Client: How does a binder grip a surface where oily, aromatic side chains sit among charges of both signs? That is the problem posed by this site on a DUF3826 domain-containing protein from Bacteroidota.

The target sequence: MTNHLTAVKDWHNAHPVTENPGGVNPATGNAFSNLDWEVIYCSQKPKTVHENLMNVLNAELSPEQVEMILDKYTIGKVAFTLKGYEAIVPDLTDKERAEILKNLKQAREQAIDYKSMKEISAIFEIYKTKCEQYLNNNGRSWRQLFKNYVDKRNAEKATQNKK

The starting nanobody: QVQLVESGGGLVQAGGSLRLSCAASRRISSYISMAWFRQAPGKEREFVAKINLFDDSTTYGDSVKGRFTISRDKGKNTVYLQMDSLKPEDTAVYYCAAEYYDFDTPDRDSTIYWGQGTQVTVSS

Modelled complex:
């Protein structure tokens, strides 16, 4: 991991952000700001650096050990975020869970190309947006489920605050 | 790390109008509500207007009801405050606020985020 972080830093130094190409930020629905570009899309993947790390990890470690390294790098965001979806979506099916997990694992793997929790969080936001789109396309109403969850939490807080 | 950016403030004569904008970062689907507050020098922060992002219902402070309108662009994290019939007592720094729920926190609860504010000055 240390050699990988050095290679990621060297790659970004060699490919500095120079211009915002424009477009719509899928997480906000607004045009990409220069800050958004720096955080989410200006950090283009160092494909060779990424592949070298993954090849070394896969060659020297079991699949379980590789998963543990990626999870530690992202401080358990995959499992933690999945628990959030399970709390919001009642009766989450095995198929839905698998698709959400696939997206979160893609976010986790992309996160190793960046150095900060700010960047890691921005990458996960993109994949959480994809998960919401998937759930809506799969017959759920994500916005209504989210409202139901918020209302439930607010009712619980109001009960705790009495007396 | 929600970021809120207000714009549209400035100097206007009494009886005039201004339109404030607030653009918010992060996922549109995770916002619960957005609101405007204001603070004049030496005074406490005062509620101005709120929009519920689930059903677009609105609430206004008594001092601005009938003169100010909060609205939003559907499909965007942008809210507006249309301020008509402005009075010198409307002079303040106007702050955007947003209630946001983030799955990435251990408590899985909502947080209130604040913008840096935009100055509105109404001359007599």
């Amino acid at each position: 991991m240390t050699n990988h972080l050095t290679a990621v830093k060297d790659w970004h130094n060699a490919h500095p952000v120079t211009e915002n190409p424009g477009g719509v930020n899928p997480a906000t629905g607004n045009a990409f700001s220069n800050l958004d570009w720096e955080v989410i899309y200006c950090s283009q993947k160092p494909k060779t650096v990424h592949e070298n790390l993954m090849n070394v990890l896969n060659a020297e470690l079991s699949p379980e050990q590789v998963e543990m390294i990626l999870d530690k790098y992202t401080i358990g965001k995959v499992a933690f975020t999945l628990k959030g979806y399970e709390a919001i979506v009642p009766d989450l099916t095995d198929k839905e869970r698998a698709e959400i997990l696939k997206n979160l694992k893609q976010a986790r793997e992309q996160a190793i190309d960046y150095k900060s929790m700010k960047e890691i969080s921005a990458i996960f936001e993109i994949y959480k947006t994809k998960c919401e789109q998937y759930l809506n396309n799969n017959g759920r109403s994500w916005r209504q489920l989210f409202k139901n969850y918020v209302d439930k939490r607010n009712a619980e807080k109001a009960t705790q605050n009495k007396k | 790390q929600v970021q809120l950016v207000e714009s549209g403030g400035g100097l206007v004569q009494a009886g005039g109008s201004l339109r404030l904008s607030c653009a918010a970062s992060r996922r549109i689907s995770s916002y619960i509500s957005m609101a405007w507050f204001r603070q004049a020098p030496g005074k406490e922060r005062e509620f101005v207007a709120k929009i519920n992002l689930f059903d677009d219902s609105t609430t206004y402070g008594d001092s601005v009801k009938g003169r100010f309108t909060i609205s939003r662009d559907k499909g965007k994290n942008t809210v507006y405050l249309q301020m008509d019939s402005l009075k010198p007592e409307d002079t303040a720094v106007y702050y955007c606020a947003a209630e946001y729920y983030d799955f990435d926190t251990p408590d899985r609860d909502s947080t209130i985020y604040w913008g840096q504010g935009t100055q509105v000055t109404v001359s007599s």

Consultant: It has to cover the nonpolar parts without stranding charges or crowding its own loops. All structures and binding changes here are a model's predictions, not observations. Numbering runs sequentially along each chain, not by an antibody scheme, and every substitution is in the binder.

Client: In CDR1, S29 hydrogen-bonds to target E132 and makes a backbone hydrogen bond with target R143. How would binding shift with S29R?

Consultant: It would likely weaken, so the starting design stays. R29 keeps the backbone bond but loses the one to E132. A long, positive side chain may fit poorly so near R143.

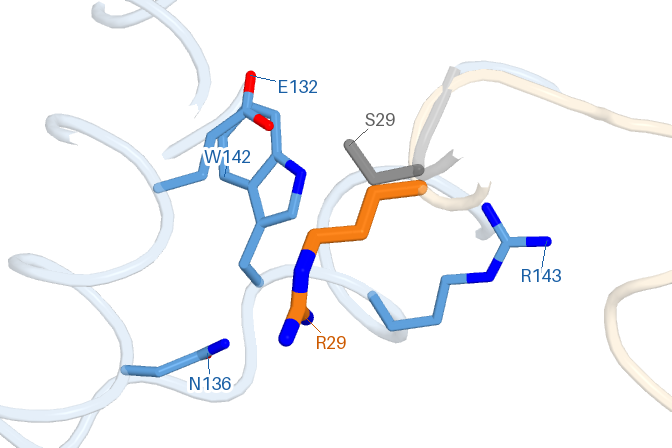
S29R beside target E132, W142 and R143, with the old side chain gray, the new one orange and target residues blue. Throughout, dashed lines are the polar contacts of just the one model drawn; the text follows the consensus of the predictions, so the two can differ.

Client: Suppose S29R comes with I32Q, replacing a CDR1 isoleucine that rests against target V150. Is that variant a stronger or weaker candidate?

Consultant: Weaker, the model suggests. R29 now forms a salt bridge with target E132 and a hydrogen bond to T129, while Q32 still meets V150. The added bonds may not repay the arginine's bulk or a polar amide against valine.

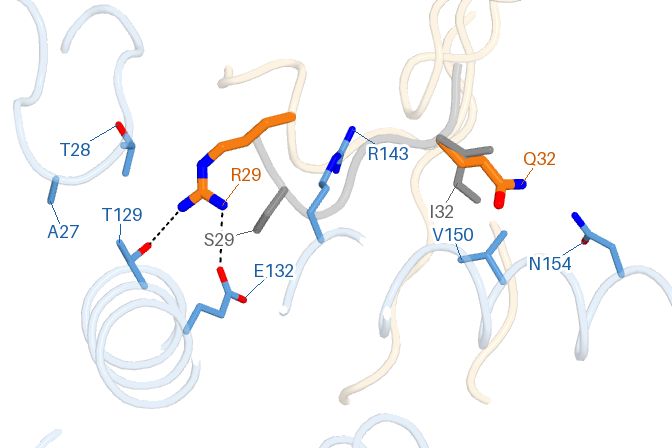
S29R and I32Q with target T129, E132, R143 and V150.

Client: Y31 in CDR1 has a backbone bond with target R143, and R108 in CDR3 lies against target F80 and K83, bonding to the F80 backbone. Where does Y31A with R108P rank?

Consultant: Above the starting design in predicted binding, so both are carried forward. A31 keeps the bond, P108 makes backbone hydrogen bonds with target R153 and K157, and binder Y101 gains contact with R153. Proline may steady the loop while removing a positive charge from lysine-rich surroundings, but either substitution could be responsible.

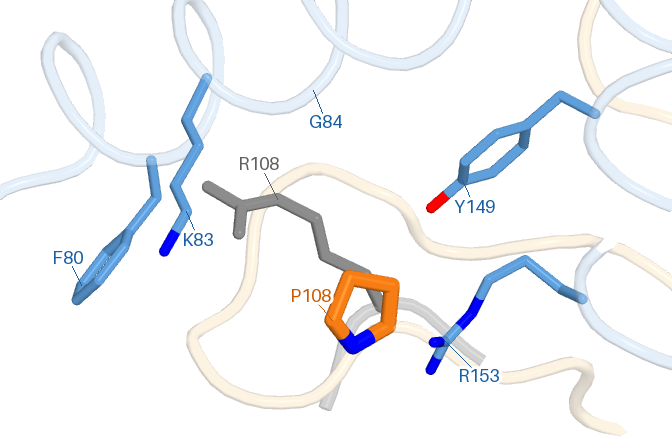
R108P with target F80, K83, Y149 and R153.

Client: R26 in CDR1 pairs with target E125, while D104 in CDR3 pairs with target K77 and K128 and touches T81. What would R26E with D104R do?

Consultant: Predicted binding would drop sharply. E26 faces the like charge of E125. R104 picks up a salt bridge to E125 but gives up both lysines. Reversing these charges probably mismatches the surface, though the blame cannot be divided.

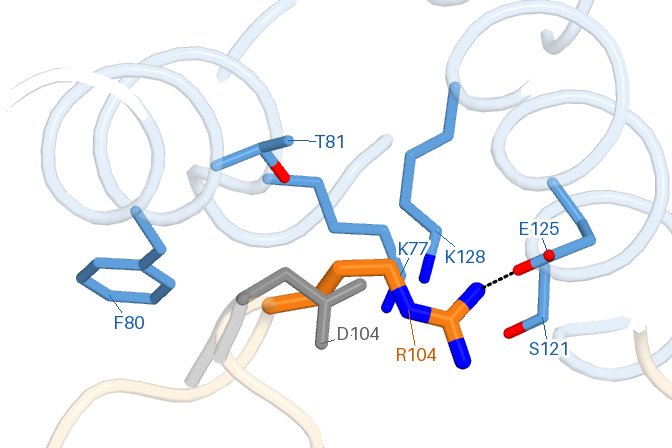
D104R with target K77, T81, E125 and K128.

Client: In CDR3, Y101 lies along target F146, Y149, V150 and R153, and F103 nestles among target G84, Y85, I88, W142 and F146. Is Y101R with F103L stronger or weaker?

Consultant: Weaker, by prediction. R101 retains only F146 and brings its charge near R153, while L103 loses Y85 and F146. Broad rings seem to cover this nonpolar patch better.

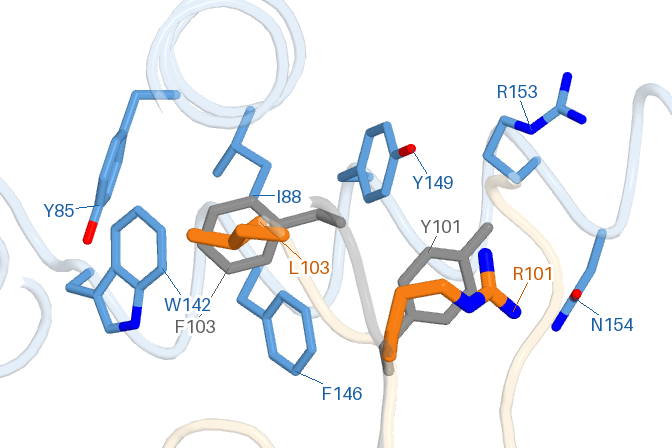
F103L and Y101R with target Y85, W142, F146 and R153.

Client: How does D104G alone rank, removing the aspartate that pairs with target K77 and K128?

Consultant: Level with the best design so far in the predictions, and it is not adopted. G104 hardly reaches the target, but neighboring F103 gains contact with target T81 and a backbone bond with K128. That may compensate, or the salt bridges may be worth little once the cost of shedding water is paid.

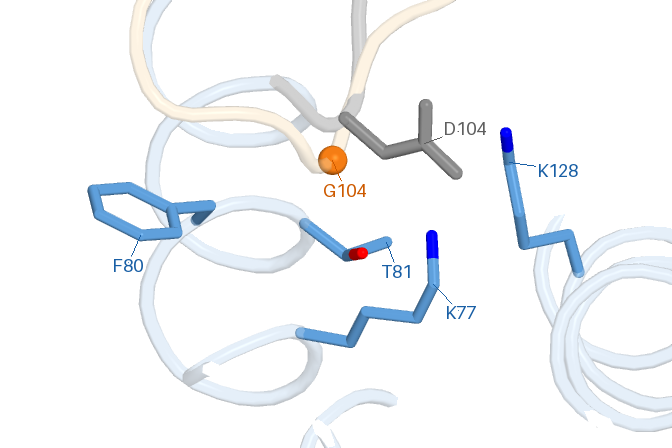
D104G with target K77, F80, T81 and K128.

Client: L53 in CDR2 has a backbone bond with target R143. How would binding shift with L53Y plus Y101R, replacing the tyrosine that hydrogen-bonds to target R153?

Consultant: It would likely weaken. Y53 keeps the backbone bond. R101 lies along target F146, Y149 and V150 and bonds to N154, but again sits near R153. Repulsion could explain both variants containing Y101R, though neither isolates it.

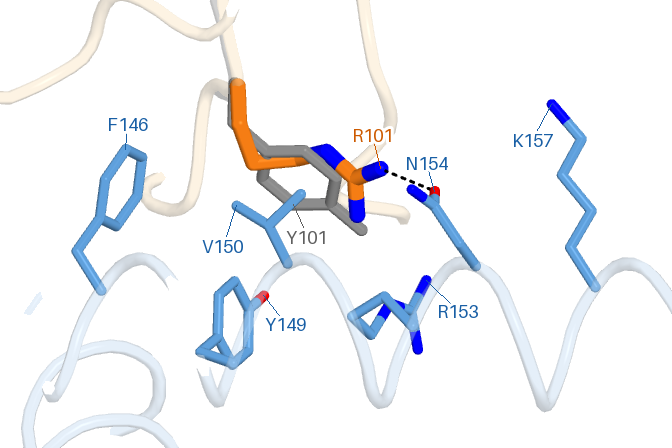
Y101R with target F146, Y149, R153 and N154.

Client: R27 in CDR1 forms salt bridges with target E125 and E132 and lies against K128 and T129. Is R27F stronger or weaker?

Consultant: Neither; it is modelled as equivalent and is not kept. F27 rests instead on the target's loop residues A27 and T28. New packing, and relief from the like charge of K128, may offset the lost salt bridges.

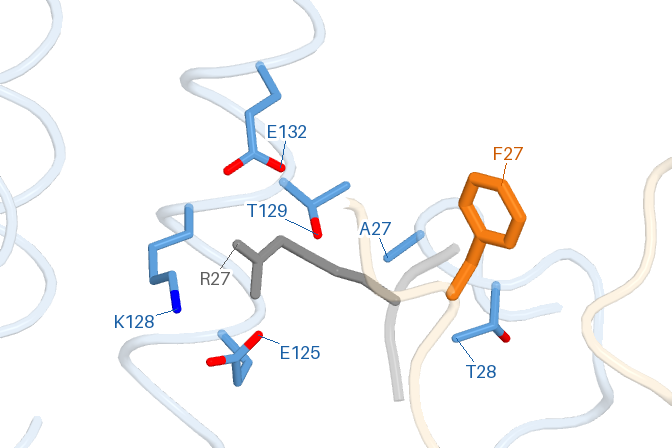
R27F with target A27, T28, E125 and E132.

Client: P108 has those backbone bonds with target R153 and K157. Where does P108L rank?

Consultant: Below the best design so far in predicted binding. L108 only grazes R153, and binder Y101 loses its hydrogen bond to that residue too. This supports the idea that proline holds CDR3 in a useful shape.

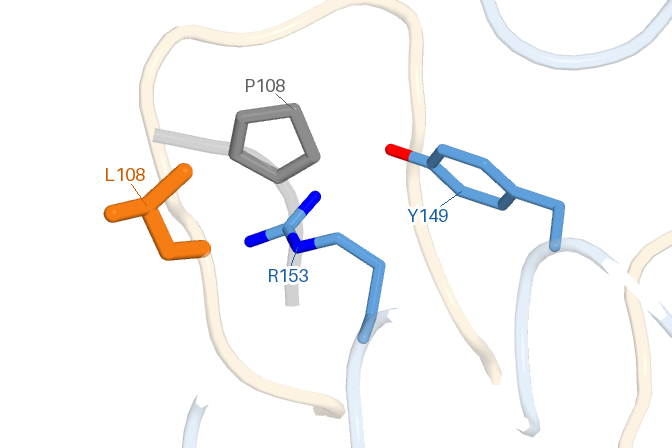
P108L with target Y149 and R153.

Client: F54 in CDR2 rests on target R143, F146 and K147, and F103 sits by target Y85 and W142. What would F54Y with F103Y do?

Consultant: Binding would probably not shift, so both phenylalanines stay. Y54 keeps the same partners, and Y103 extends its contacts to target K128 and Y149. The rings appear to do the work, with no net benefit from the hydroxyls.

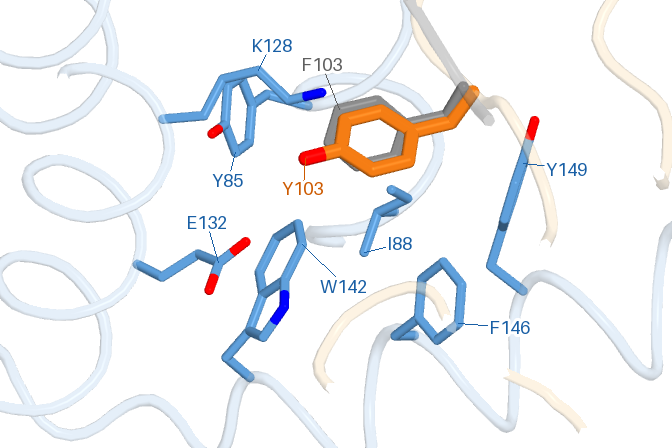
F103Y with target Y85, K128, W142 and Y149.

Client: A31 and L53 each have a backbone bond with target R143. Is A31F with L53Q stronger or weaker?

Consultant: Weaker, the model indicates. Both bonds survive, but binder I28 loses its own to R143, and binder R26 loses its salt bridge with target E125. A bulky residue at 31 may nudge CDR1 out of place, though L53Q could contribute.

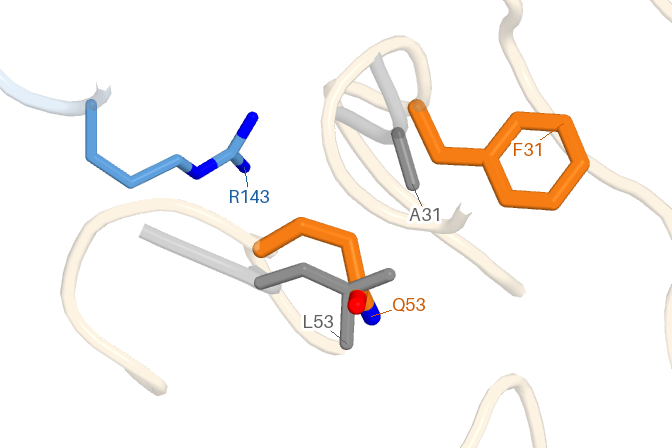
A31F and L53Q with target R143.

Client: D104 pairs with target K77 and K128, and nearby P106 leans on target F80. How does D104H with P106D rank?

Consultant: Far below the best design so far in predicted binding. H104 scarcely meets F80, and D106 only brushes target R153. Since glycine is tolerated at 104, lost salt bridges alone are an unlikely cause. Histidine's bulk, or the loss of proline's stiffness and packing, is more plausible.

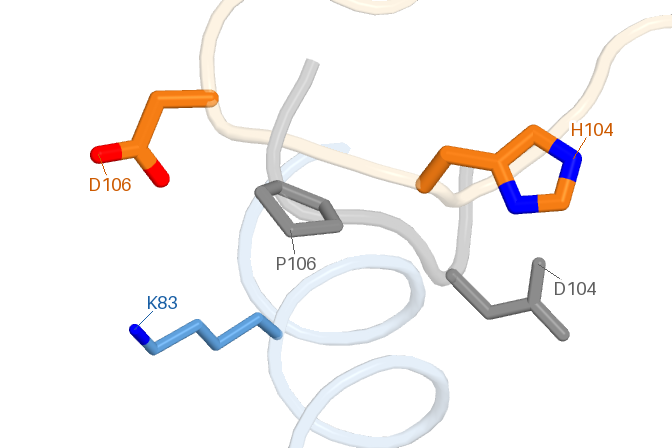
D104H and P106D with target K83, the old binder laid onto the new pose.

Client: S29 hydrogen-bonds to target E132 and, in the best design so far, has backbone bonds with target W142 and R143. How would binding shift with S29G?

Consultant: It would probably strengthen, and the substitution is carried forward. G29 keeps the backbone bonds and gives up E132, so the contacts do not explain the gain. Glycine may let the loop settle more comfortably, which fits the poorer showing of arginine here.

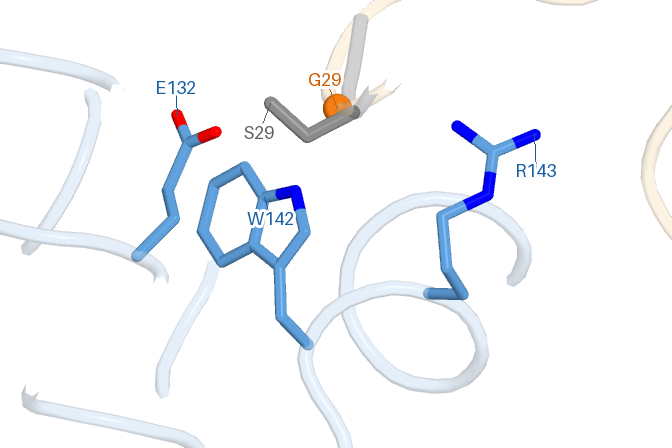
S29G with target E132, W142 and R143.

Client: Is A31D with D104R stronger or weaker, changing the alanine bonded to target R143 and the aspartate paired with target K77 and K128?

Consultant: Much weaker, by prediction. The model finds no reliable placement for this variant, so its contacts cannot be interpreted. Arginine near those lysines is a suspect, since both variants containing D104R fare badly, but A31D may matter too.

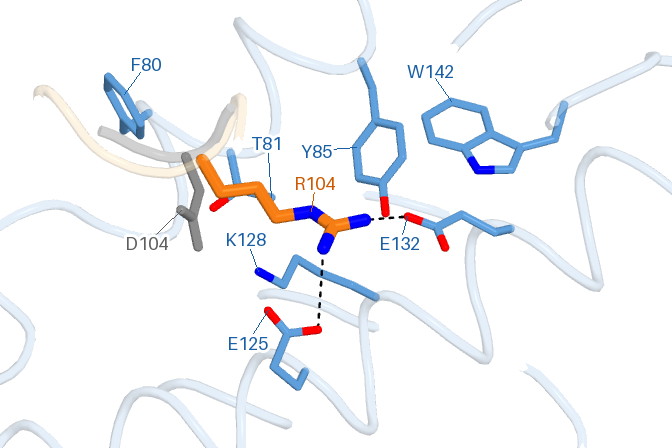
D104R with target F80, T81, E125 and K128.

Client: Where does F54Q rank, replacing the ring that rests on target R143, F146 and K147?

Consultant: Far below the best design so far in the predictions. Q54 hydrogen-bonds to R143 and still touches K147, but loses F146, as do binder S30 and F103. The ring apparently anchors a wider cluster of packing that a hydrogen bond cannot replace.

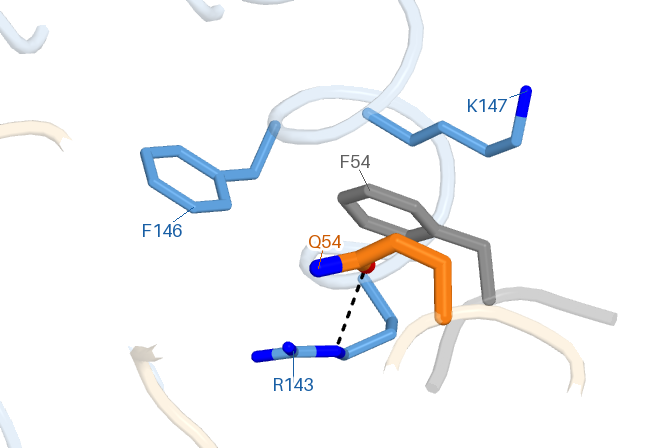
F54Q with target R143, F146 and K147.

Client: What about F54R at that same spot, together with P108A, replacing the proline bonded to target R153 and K157?

Consultant: Binding would likely weaken greatly. R54 gains a salt bridge with target D151 but leaves F146, and binder I28 and G29 lose their backbone bonds with target R143. A108 holds only R153. Losing the ring could suffice, given F54Q, although removing proline may add to the damage.

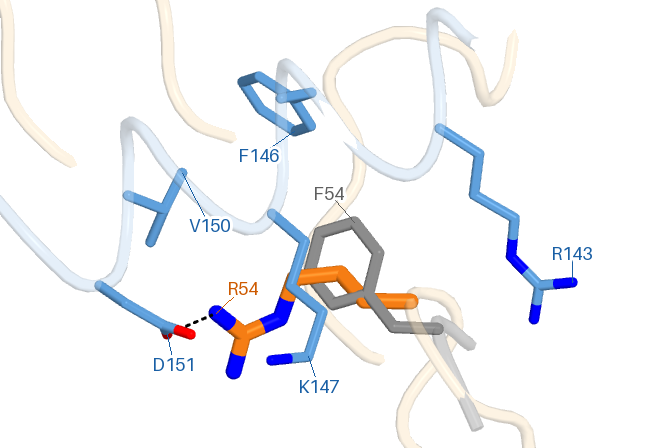
F54R with target R143, F146, K147 and D151.

Client: Which design comes out best overall?

Consultant: The one carrying S29G, Y31A and R108P. Its predicted binding is far better than that of the starting design, with moderate confidence in the modelled interface.

Its sequence: QVQLVESGGGLVQAGGSLRLSCAASRRIGSAISMAWFRQAPGKEREFVAKINLFDDSTTYGDSVKGRFTISRDKGKNTVYLQMDSLKPEDTAVYYCAAEYYDFDTPDPDSTIYWGQGTQVTVSS

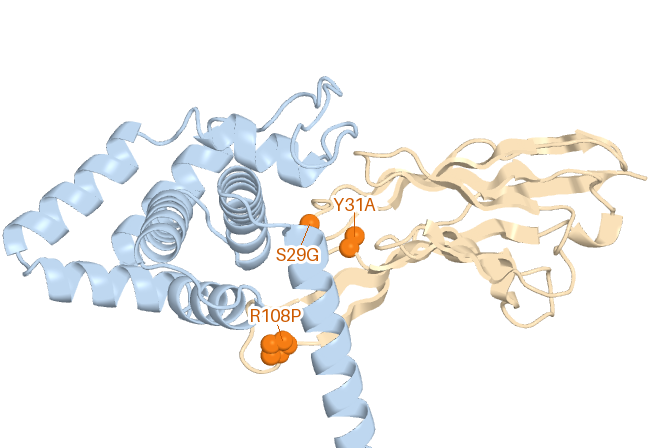
The final complex, with the target pale blue, the binder pale orange and side chains that differ from the start as orange spheres.

Client: What does this target want from a binder?

Consultant: The predictions favor aromatic rings around target F146: binder F54 against R143 and K147, Y101 along Y149 and R153, and F103 by Y85, I88 and W142. The evidence is most direct at 54, and tyrosine seems acceptable there and at 103.

They also favor a compact CDR1 making backbone bonds with target R143, with glycine at 29 and probably alanine at 31. In CDR3 they favor proline at 108, beside target R153 and K157, and less certainly at 106, against F80. The salt bridges of binder R27 and D104 each look dispensable.

They argue against glutamine or arginine at 54, arginine at 29 and leucine at 108. From combined substitutions only, they also caution against arginine at 101, large basic residues at 104 and an acid at 26 facing target E125. Overall, they favor aromatic packing and loop fit over additional charge pairs.